The target was a MoaD family protein from Archaeoglobi.

Target sequence: MPKVKLFANFREIAGCKELEVSASKLSEIVEKLCRMYPEMKPLFEKEGYAHFAVNGKLVFDDVELKEDDVVAIFPPVSGG

Starting nanobody, numbered sequentially along its chain: QVQLVESGGGLVQAGGSLRLSCAASGFTISRALAWWYRQAPGKEREWVAAILVSDGRTWYADSVKGRFTISRDNAKNTVYLQMNSLKPEDTAVYYCNVVDADYVTEENFYWGQGTQVTVSA

All structures and effects on binding were computed predictions, not measurements.

## Mutant 1: V104N/T105S/F109Y

In the binder's CDR3, V104 packed against target A53 and F74 and made a backbone hydrogen bond with G56. Binder T105 had no steady contact, while F109 lay against target F74 and G79. V104N/T105S/F109Y was predicted to impair binding severely compared with the starting design, the first baseline. No reliable pose emerged. Added polarity beside F74 may have been costly, but the three mutations could not be judged separately.

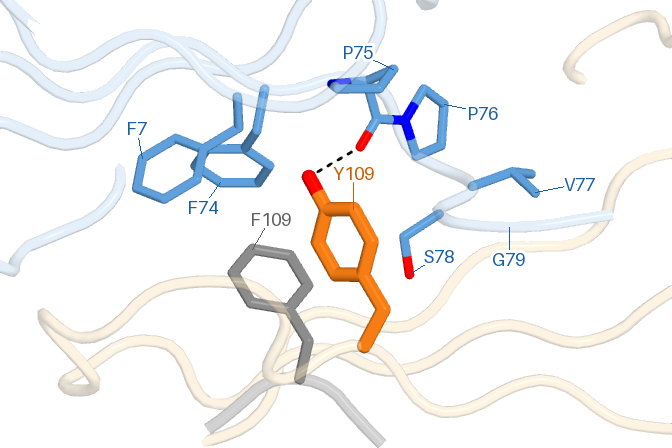
F109Y near target F74, P76 and G79, with the old side chain gray, the new one orange and target residues blue. In every panel, a dashed line is a polar contact in that particular model; a bond that most other predictions lack is treated as absent in the text.

## Mutant 2: L52R

Binder L52, in CDR2, rested on target F60. When L52R was assessed, the binder was predicted to underperform the baseline by far. The complex could not be modelled confidently. A long, charged arginine probably made a poor substitute for leucine against this nonpolar ring.

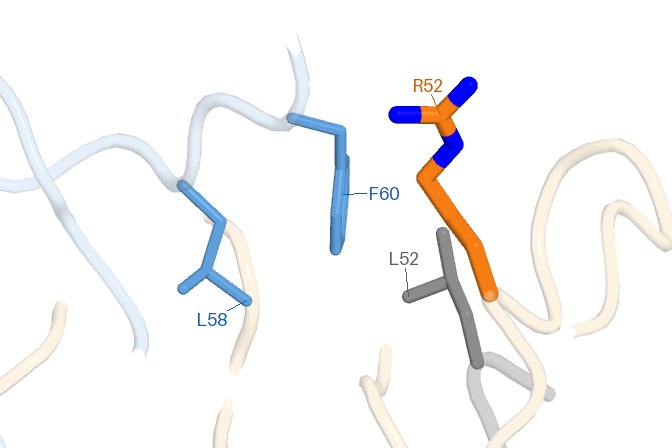
L52R beside target L58 and F60.

## Mutant 3: L33I

Binder L33, in CDR1, touched target H51 and L58. Carrying L33I, the binder was predicted to bind much worse than the baseline, and its placement became uncertain. Isoleucine matches leucine in size and hydrophobicity but branches closer to the backbone, which suggested that shape mattered here.

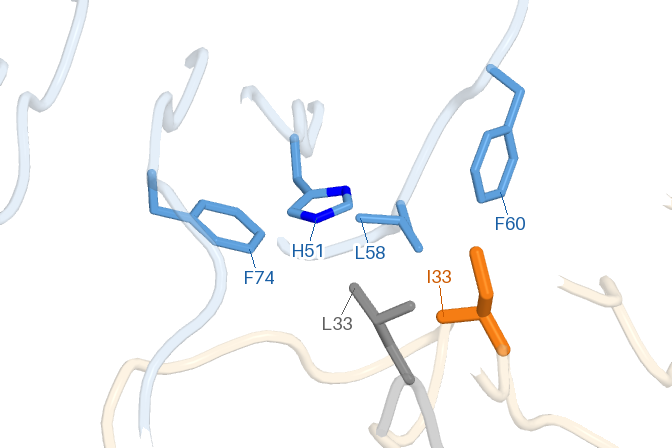
L33I among target H51, L58 and F60.

## Mutant 4: E106F

Binder E106, in CDR3, lay against target F7 and formed a salt bridge with R11. Binding was examined for E106F, and the predicted result was a loss relative to the baseline. No dependable pose was found. Phenylalanine cannot pair with arginine, and a bulky ring may have suited this spot less than a flexible polar chain.

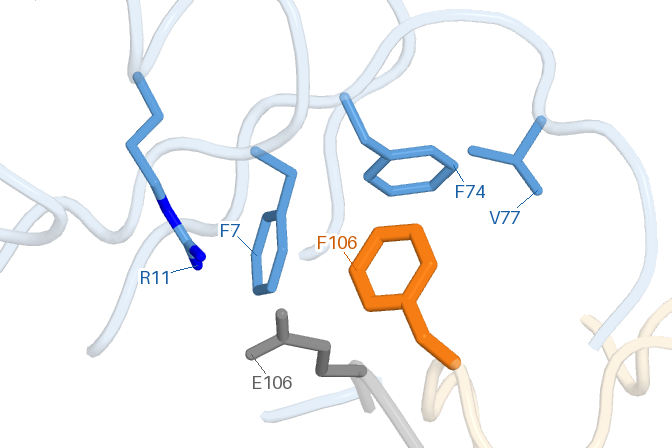
E106F near target F7 and R11.

## Mutant 5: W35Q

The change was W35Q, at a CDR1 residue that packed against target P76. The binder's predicted hold became tighter, and this mutant became the baseline.

Q35 hydrogen-bonded to target H51, and the pose shifted. Binder Y37 gained a hydrogen bond to the target's G48 backbone and packing against P76, while binder L33 exchanged target H51 for F60. Binder W47 lost target Y49 and P76. Removing the large indole may have let the nanobody settle more favorably.

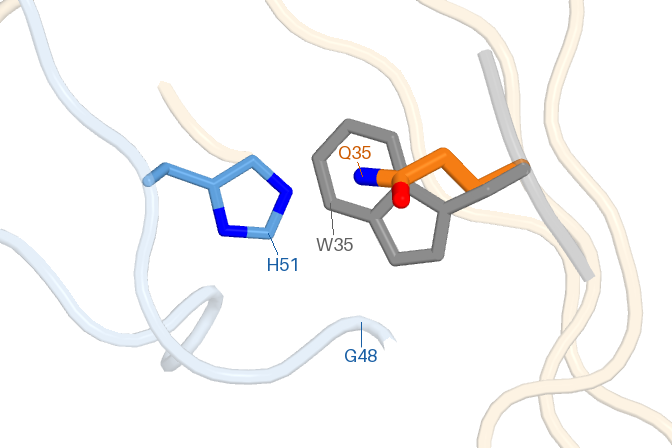
W35Q near target G48 and H51, with the old binder laid onto the new pose.

## Mutant 6: L52R/D100S/Y103D

Binder L52 still rested on target F60. In CDR3, D100 had no steady partner and Y103 only grazed target G56. L52R/D100S/Y103D was expected to weaken binding greatly, and it yielded no trustworthy pose. L52R had been damaging alone and could have explained this, leaving the other mutations' effects unknown.

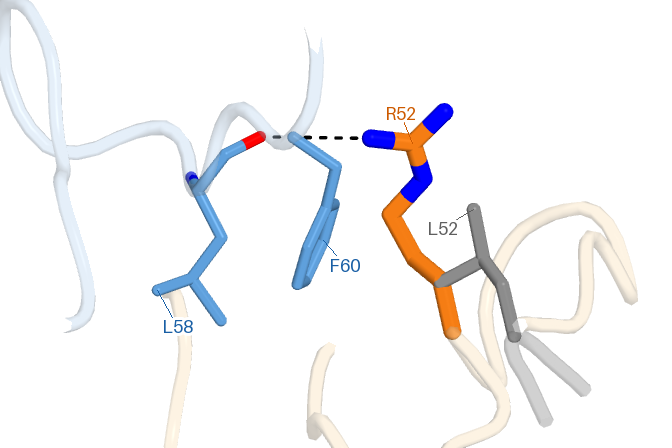
L52R next to target L58 and F60.

## Mutant 7: R31K/Q35W/L52K

Binder R31, in CDR1, had no steady contact, Q35 hydrogen-bonded to target H51, and L52 touched target F60. Assessed together, R31K/Q35W/L52K left the binder far behind the baseline in predicted binding.

K31 stayed uninvolved and K52 still reached target F60. The restored W35 hydrogen-bonded to target H51 and packed against H51, F74 and P76. However, the pose shifted, breaking binder Y37's bond to target G48 and binder E44's salt bridge with target K46. Both the bulk at 35 and the charge at 52 were plausible causes.

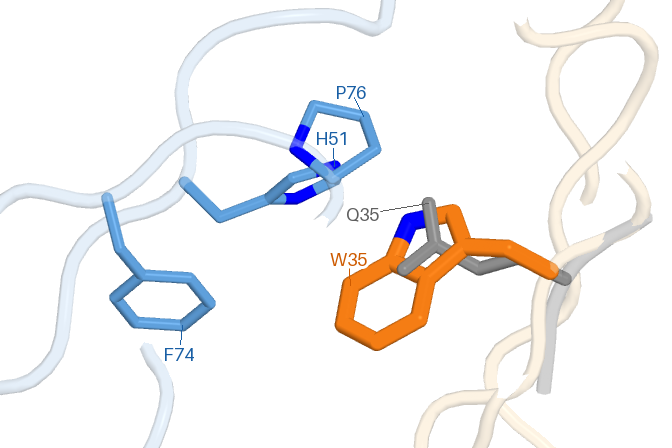
Q35W against target H51, F74 and P76, with the old binder laid onto the new pose.

## Mutant 8: Q35S

Q35S shortened the binder side chain that hydrogen-bonded to target H51. With serine, the binder was predicted to bind like the baseline, which kept Q35. S35 made no steady contact, so the hydrogen bond appeared dispensable. The earlier gain more likely came from removing tryptophan.

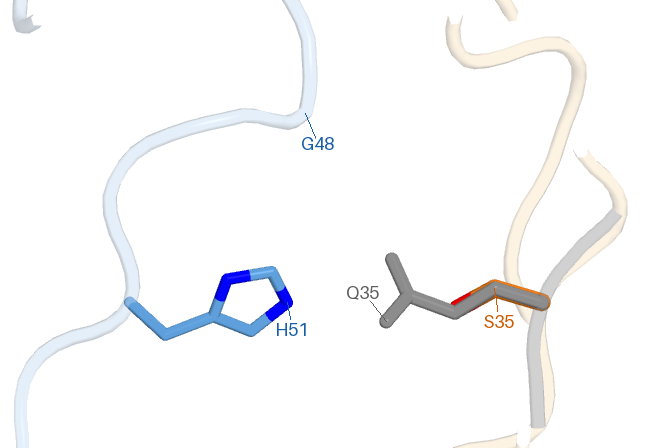
Q35S near target G48 and H51.

## Mutant 9: Y103H/E106Q/F109Y

In the baseline's CDR3, Y103 brushed target G56, and E106 packed against target F7 and F74 while pairing with R11. Binder F109 lay against target H51, F74 and P76. For Y103H/E106Q/F109Y, the predicted result was a gain in binding, and all three mutations were carried forward.

H103 remained marginal, and Q106 kept its packing without the salt bridge. Y109 kept its packing and hydrogen-bonded to target H51, while binder Q35 lost its bond to that residue. Binder Y37 and W111 lost target P76. Tyrosine's hydroxyl offered a plausible explanation, but no mutant isolated it. F109Y had also been in mutant 1, so it was no guarantee of improvement.

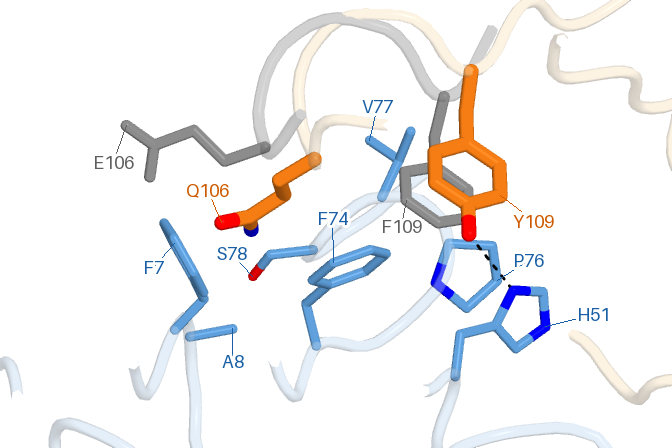
F109Y and E106Q against target F7, H51, F74 and P76.

## Mutant 10: L33V/D102G/V104M

Binder L33 now touched target L58 and F60, and D102 skimmed target G56 and K57. Binder V104 packed against target K57, L58 and F74, with its backbone bonded to G56. With L33V/D102G/V104M, the predicted hold was much looser, and no convincing pose remained. Valine branches early, as isoleucine did at 33, though a more flexible glycine or longer methionine could also have disturbed CDR3.

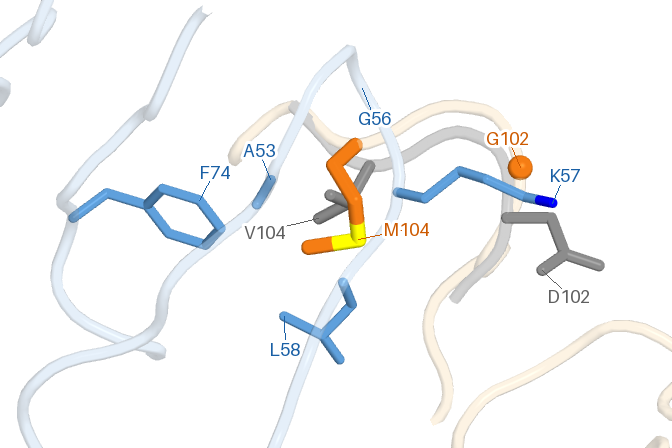
V104M and D102G near target G56, K57, L58 and F74.

## Mutant 11: L52M/Q106F/Y109L

Binder L52 contacted target F60, and Q106 contacted target F7 and F74. Binder Y109 hydrogen-bonded to target H51 and packed against H51, F74 and P76. L52M/Q106F/Y109L sharply impaired predicted binding.

M52 kept target F60, while F106 touched F7 and V77. L109 retained only target F74, and binder Q35 regained its bond to H51. Losing tyrosine's broad ring and hydroxyl may have contributed, although phenylalanine at 106 had already been unfavorable alone.

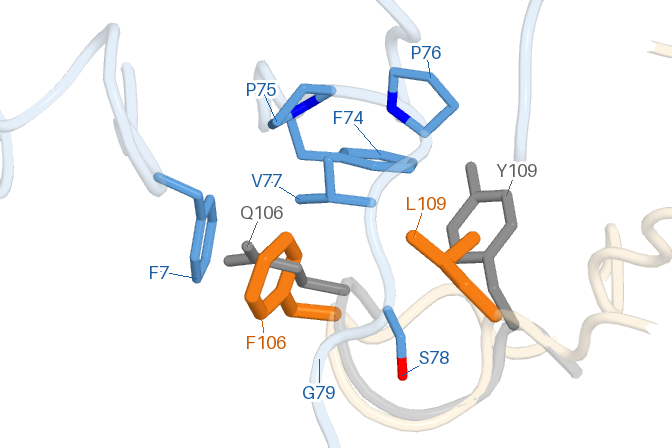
Y109L and Q106F near target F7, F74 and V77.

## Mutant 12: L33P

L33P replaced the binder leucine spanning target L58 and F60. On assessment, the binder was predicted to fall far short of the baseline, with no reliable placement. Proline lacks leucine's reach and constrains the backbone, and either property could have spoiled the fit.

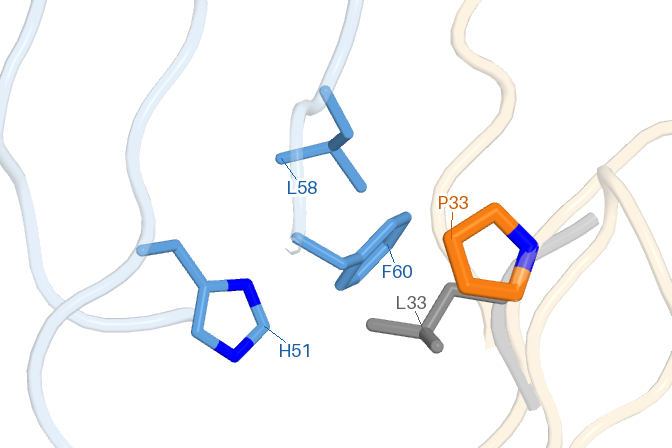
L33P near target H51, L58 and F60, with the mutant laid onto the earlier design's pose.

## Mutant 13: L33I/L52I/R57D

Binder L33 and L52 shared target F60, with L33 also touching L58. Binder R57, in CDR2, formed a salt bridge with target D61. Carrying L33I/L52I/R57D, the binder was expected to bind much worse than the baseline, and its pose was unresolved. Aspartate at 57 might have repelled target D61, but L33I had been harmful even alone.

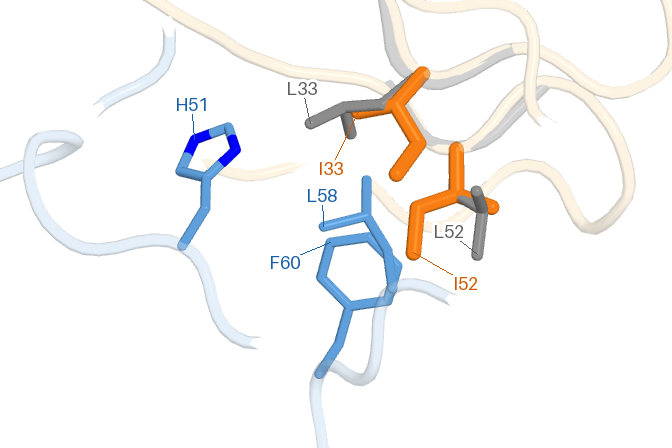
L33I and L52I near target L58 and F60, with the mutant laid onto the earlier design's pose.

## Mutant 14: N97L/V99R/Y109V

In CDR3, binder N97 and V99 made only glancing contact with target P76 and L58, respectively, while Y109 engaged target H51, F74 and P76. Modelling binding for N97L/V99R/Y109V gave a large loss relative to the baseline.

L97 stayed marginal, and R99 hydrogen-bonded to target H51 and packed against L58 and F74. V109 touched only target S78, and binder Q106 lost target F74. Arginine's new contacts apparently did not replace the tyrosine ring, and its charge may have sat poorly among nonpolar residues.

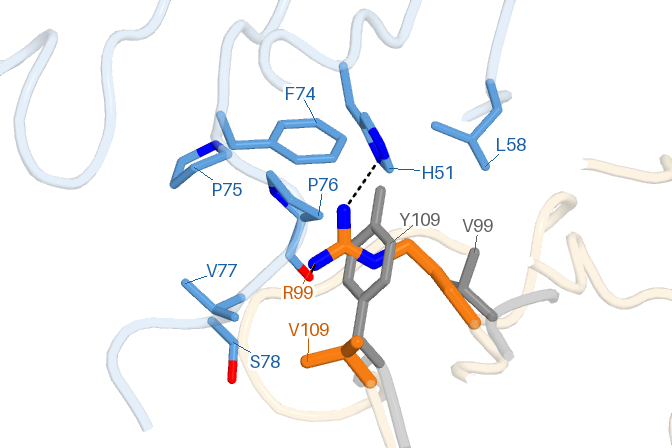
Y109V and V99R near target H51, L58, F74 and S78.

## Mutant 15: L33F/Q35S/V104L

Binder L33 lay against target L58 and F60, Q35 brushed target H51 and P76, and V104 packed against target K57, L58 and F74. The change to L33F/Q35S/V104L made the predicted hold far looser.

F33 added target H51, and S35 had no steady partner. L104 kept its backbone bond to target G56 but lost K57. These small differences did not explain so large a loss. Since Q35S had been neutral on an earlier baseline, the enlarged side chains were the likelier causes.

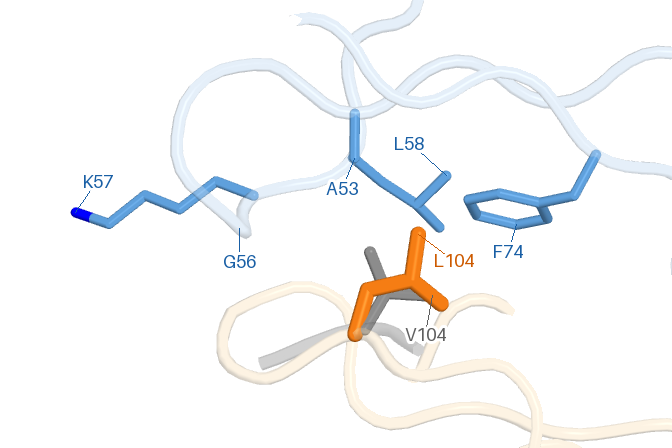
V104L near target G56, K57, L58 and F74.

## Mutant 16: W59M/N97I/Y109I

Binder W59, in CDR2, packed against target F60, N97 grazed target P76, and Y109 contacted target H51, F74 and P76. W59M/N97I/Y109I was predicted to reduce binding steeply. No credible pose was obtained. Removing aromatic rings from two parts of the interface was a likely cause, though their shares were unknown.

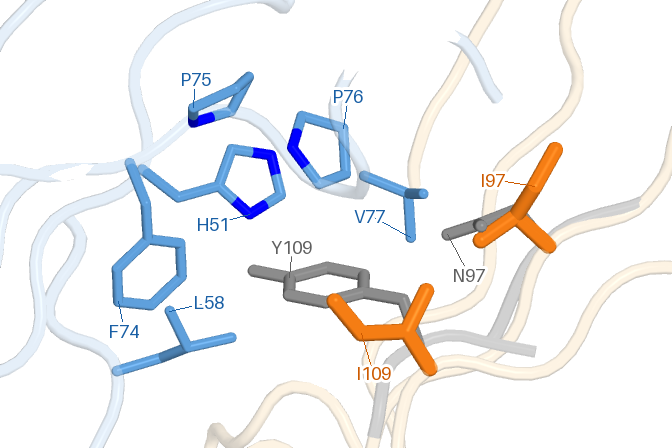
Y109I and N97I near target H51, F74 and P76, with the mutant laid onto the earlier design's pose.

## Mutant 17: L52P

L52P altered the binder leucine resting on target F60. Once assessed, the binder was predicted to underperform the baseline badly. P52 still touched target F60, while binder Q106 lost target F74. The contacts explained little, but proline may have strained CDR2 or covered the ring less well.

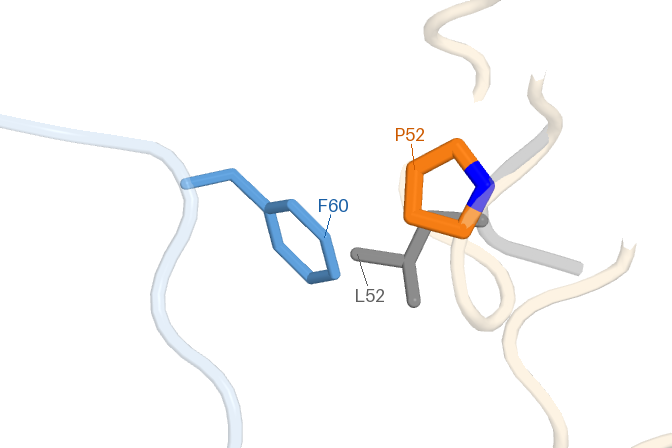
L52P beside target F60.

## Mutant 18: W59L/V104W/Q106W

Binder W59 lay against target F60, V104 against target K57, L58 and F74, and Q106 against target F7 and F74. Carrying W59L/V104W/Q106W, the binder was predicted to bind far worse than the baseline.

Both new tryptophans packed widely, W104 reaching target F7, A53 and A72, and W106 extending to A8, P75 and V77. However, L59 lost target F60, and binder Y109 lost both its bond and its packing with target H51. The added bulk may have displaced more useful contacts.

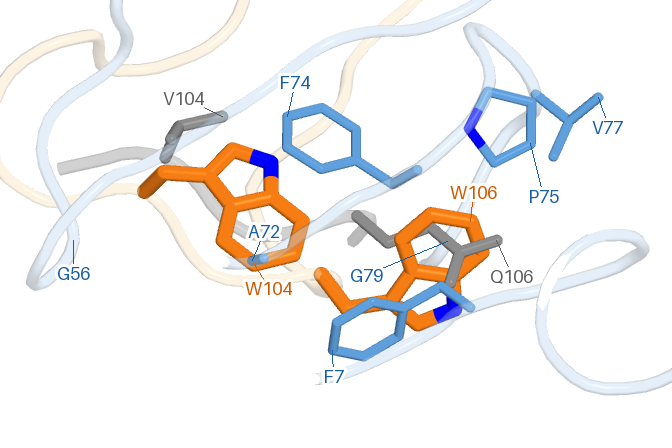
Q106W and V104W among target F7, A72, F74 and V77.

## The best design

Mutant 9 was the best overall, carrying W35Q/Y103H/E106Q/F109Y. It was predicted to bind far better than the starting nanobody, with moderate confidence in the modelled interface.

Final sequence: QVQLVESGGGLVQAGGSLRLSCAASGFTISRALAQWYRQAPGKEREWVAAILVSDGRTWYADSVKGRFTISRDNAKNTVYLQMNSLKPEDTAVYYCNVVDADHVTQENYYWGQGTQVTVSA

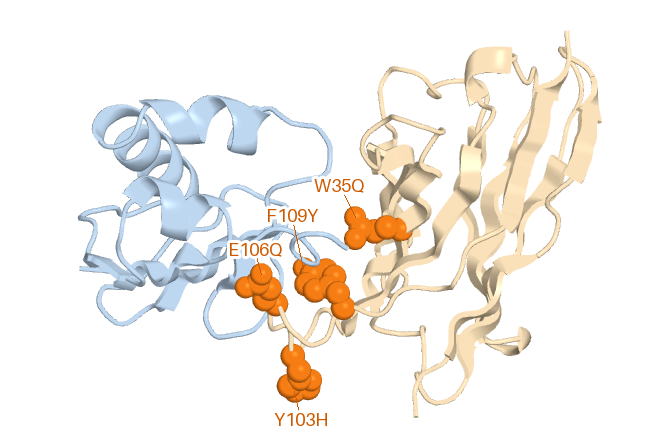
The final complex, with the target pale blue, the binder pale orange and the side chains that differ from the start as orange spheres.

## What the predictions favored

Around target L58 and F60, the predictions favored leucine at binder positions 33 and 52, alongside W59. Every mutant that replaced one of these fared much worse, with the clearest evidence coming from single mutations at 33 and 52.

Along the target's G56 to L58 loop, binder A101 and V104 supplied backbone hydrogen bonds and compact packing. Across target F7, H51, F74 and P76, the favored combination was a polar Q106 and an aromatic, hydrogen-bonding Y109, although these preferences rested largely on combined mutations. Binder position 35 did better with a smaller polar residue than with tryptophan. The final pose also included binder Y37's bond to the target G48 backbone, and salt bridges from binder E44 and R57 to target K46 and D61.

The predictions argued against early branching at binder position 33, positive charge at 52, proline at either, and large rings at 35 or 106. Mutants with a larger residue at 104 or an aliphatic one at 109 also fared poorly. Extra contacts alone did not make a better predicted binder.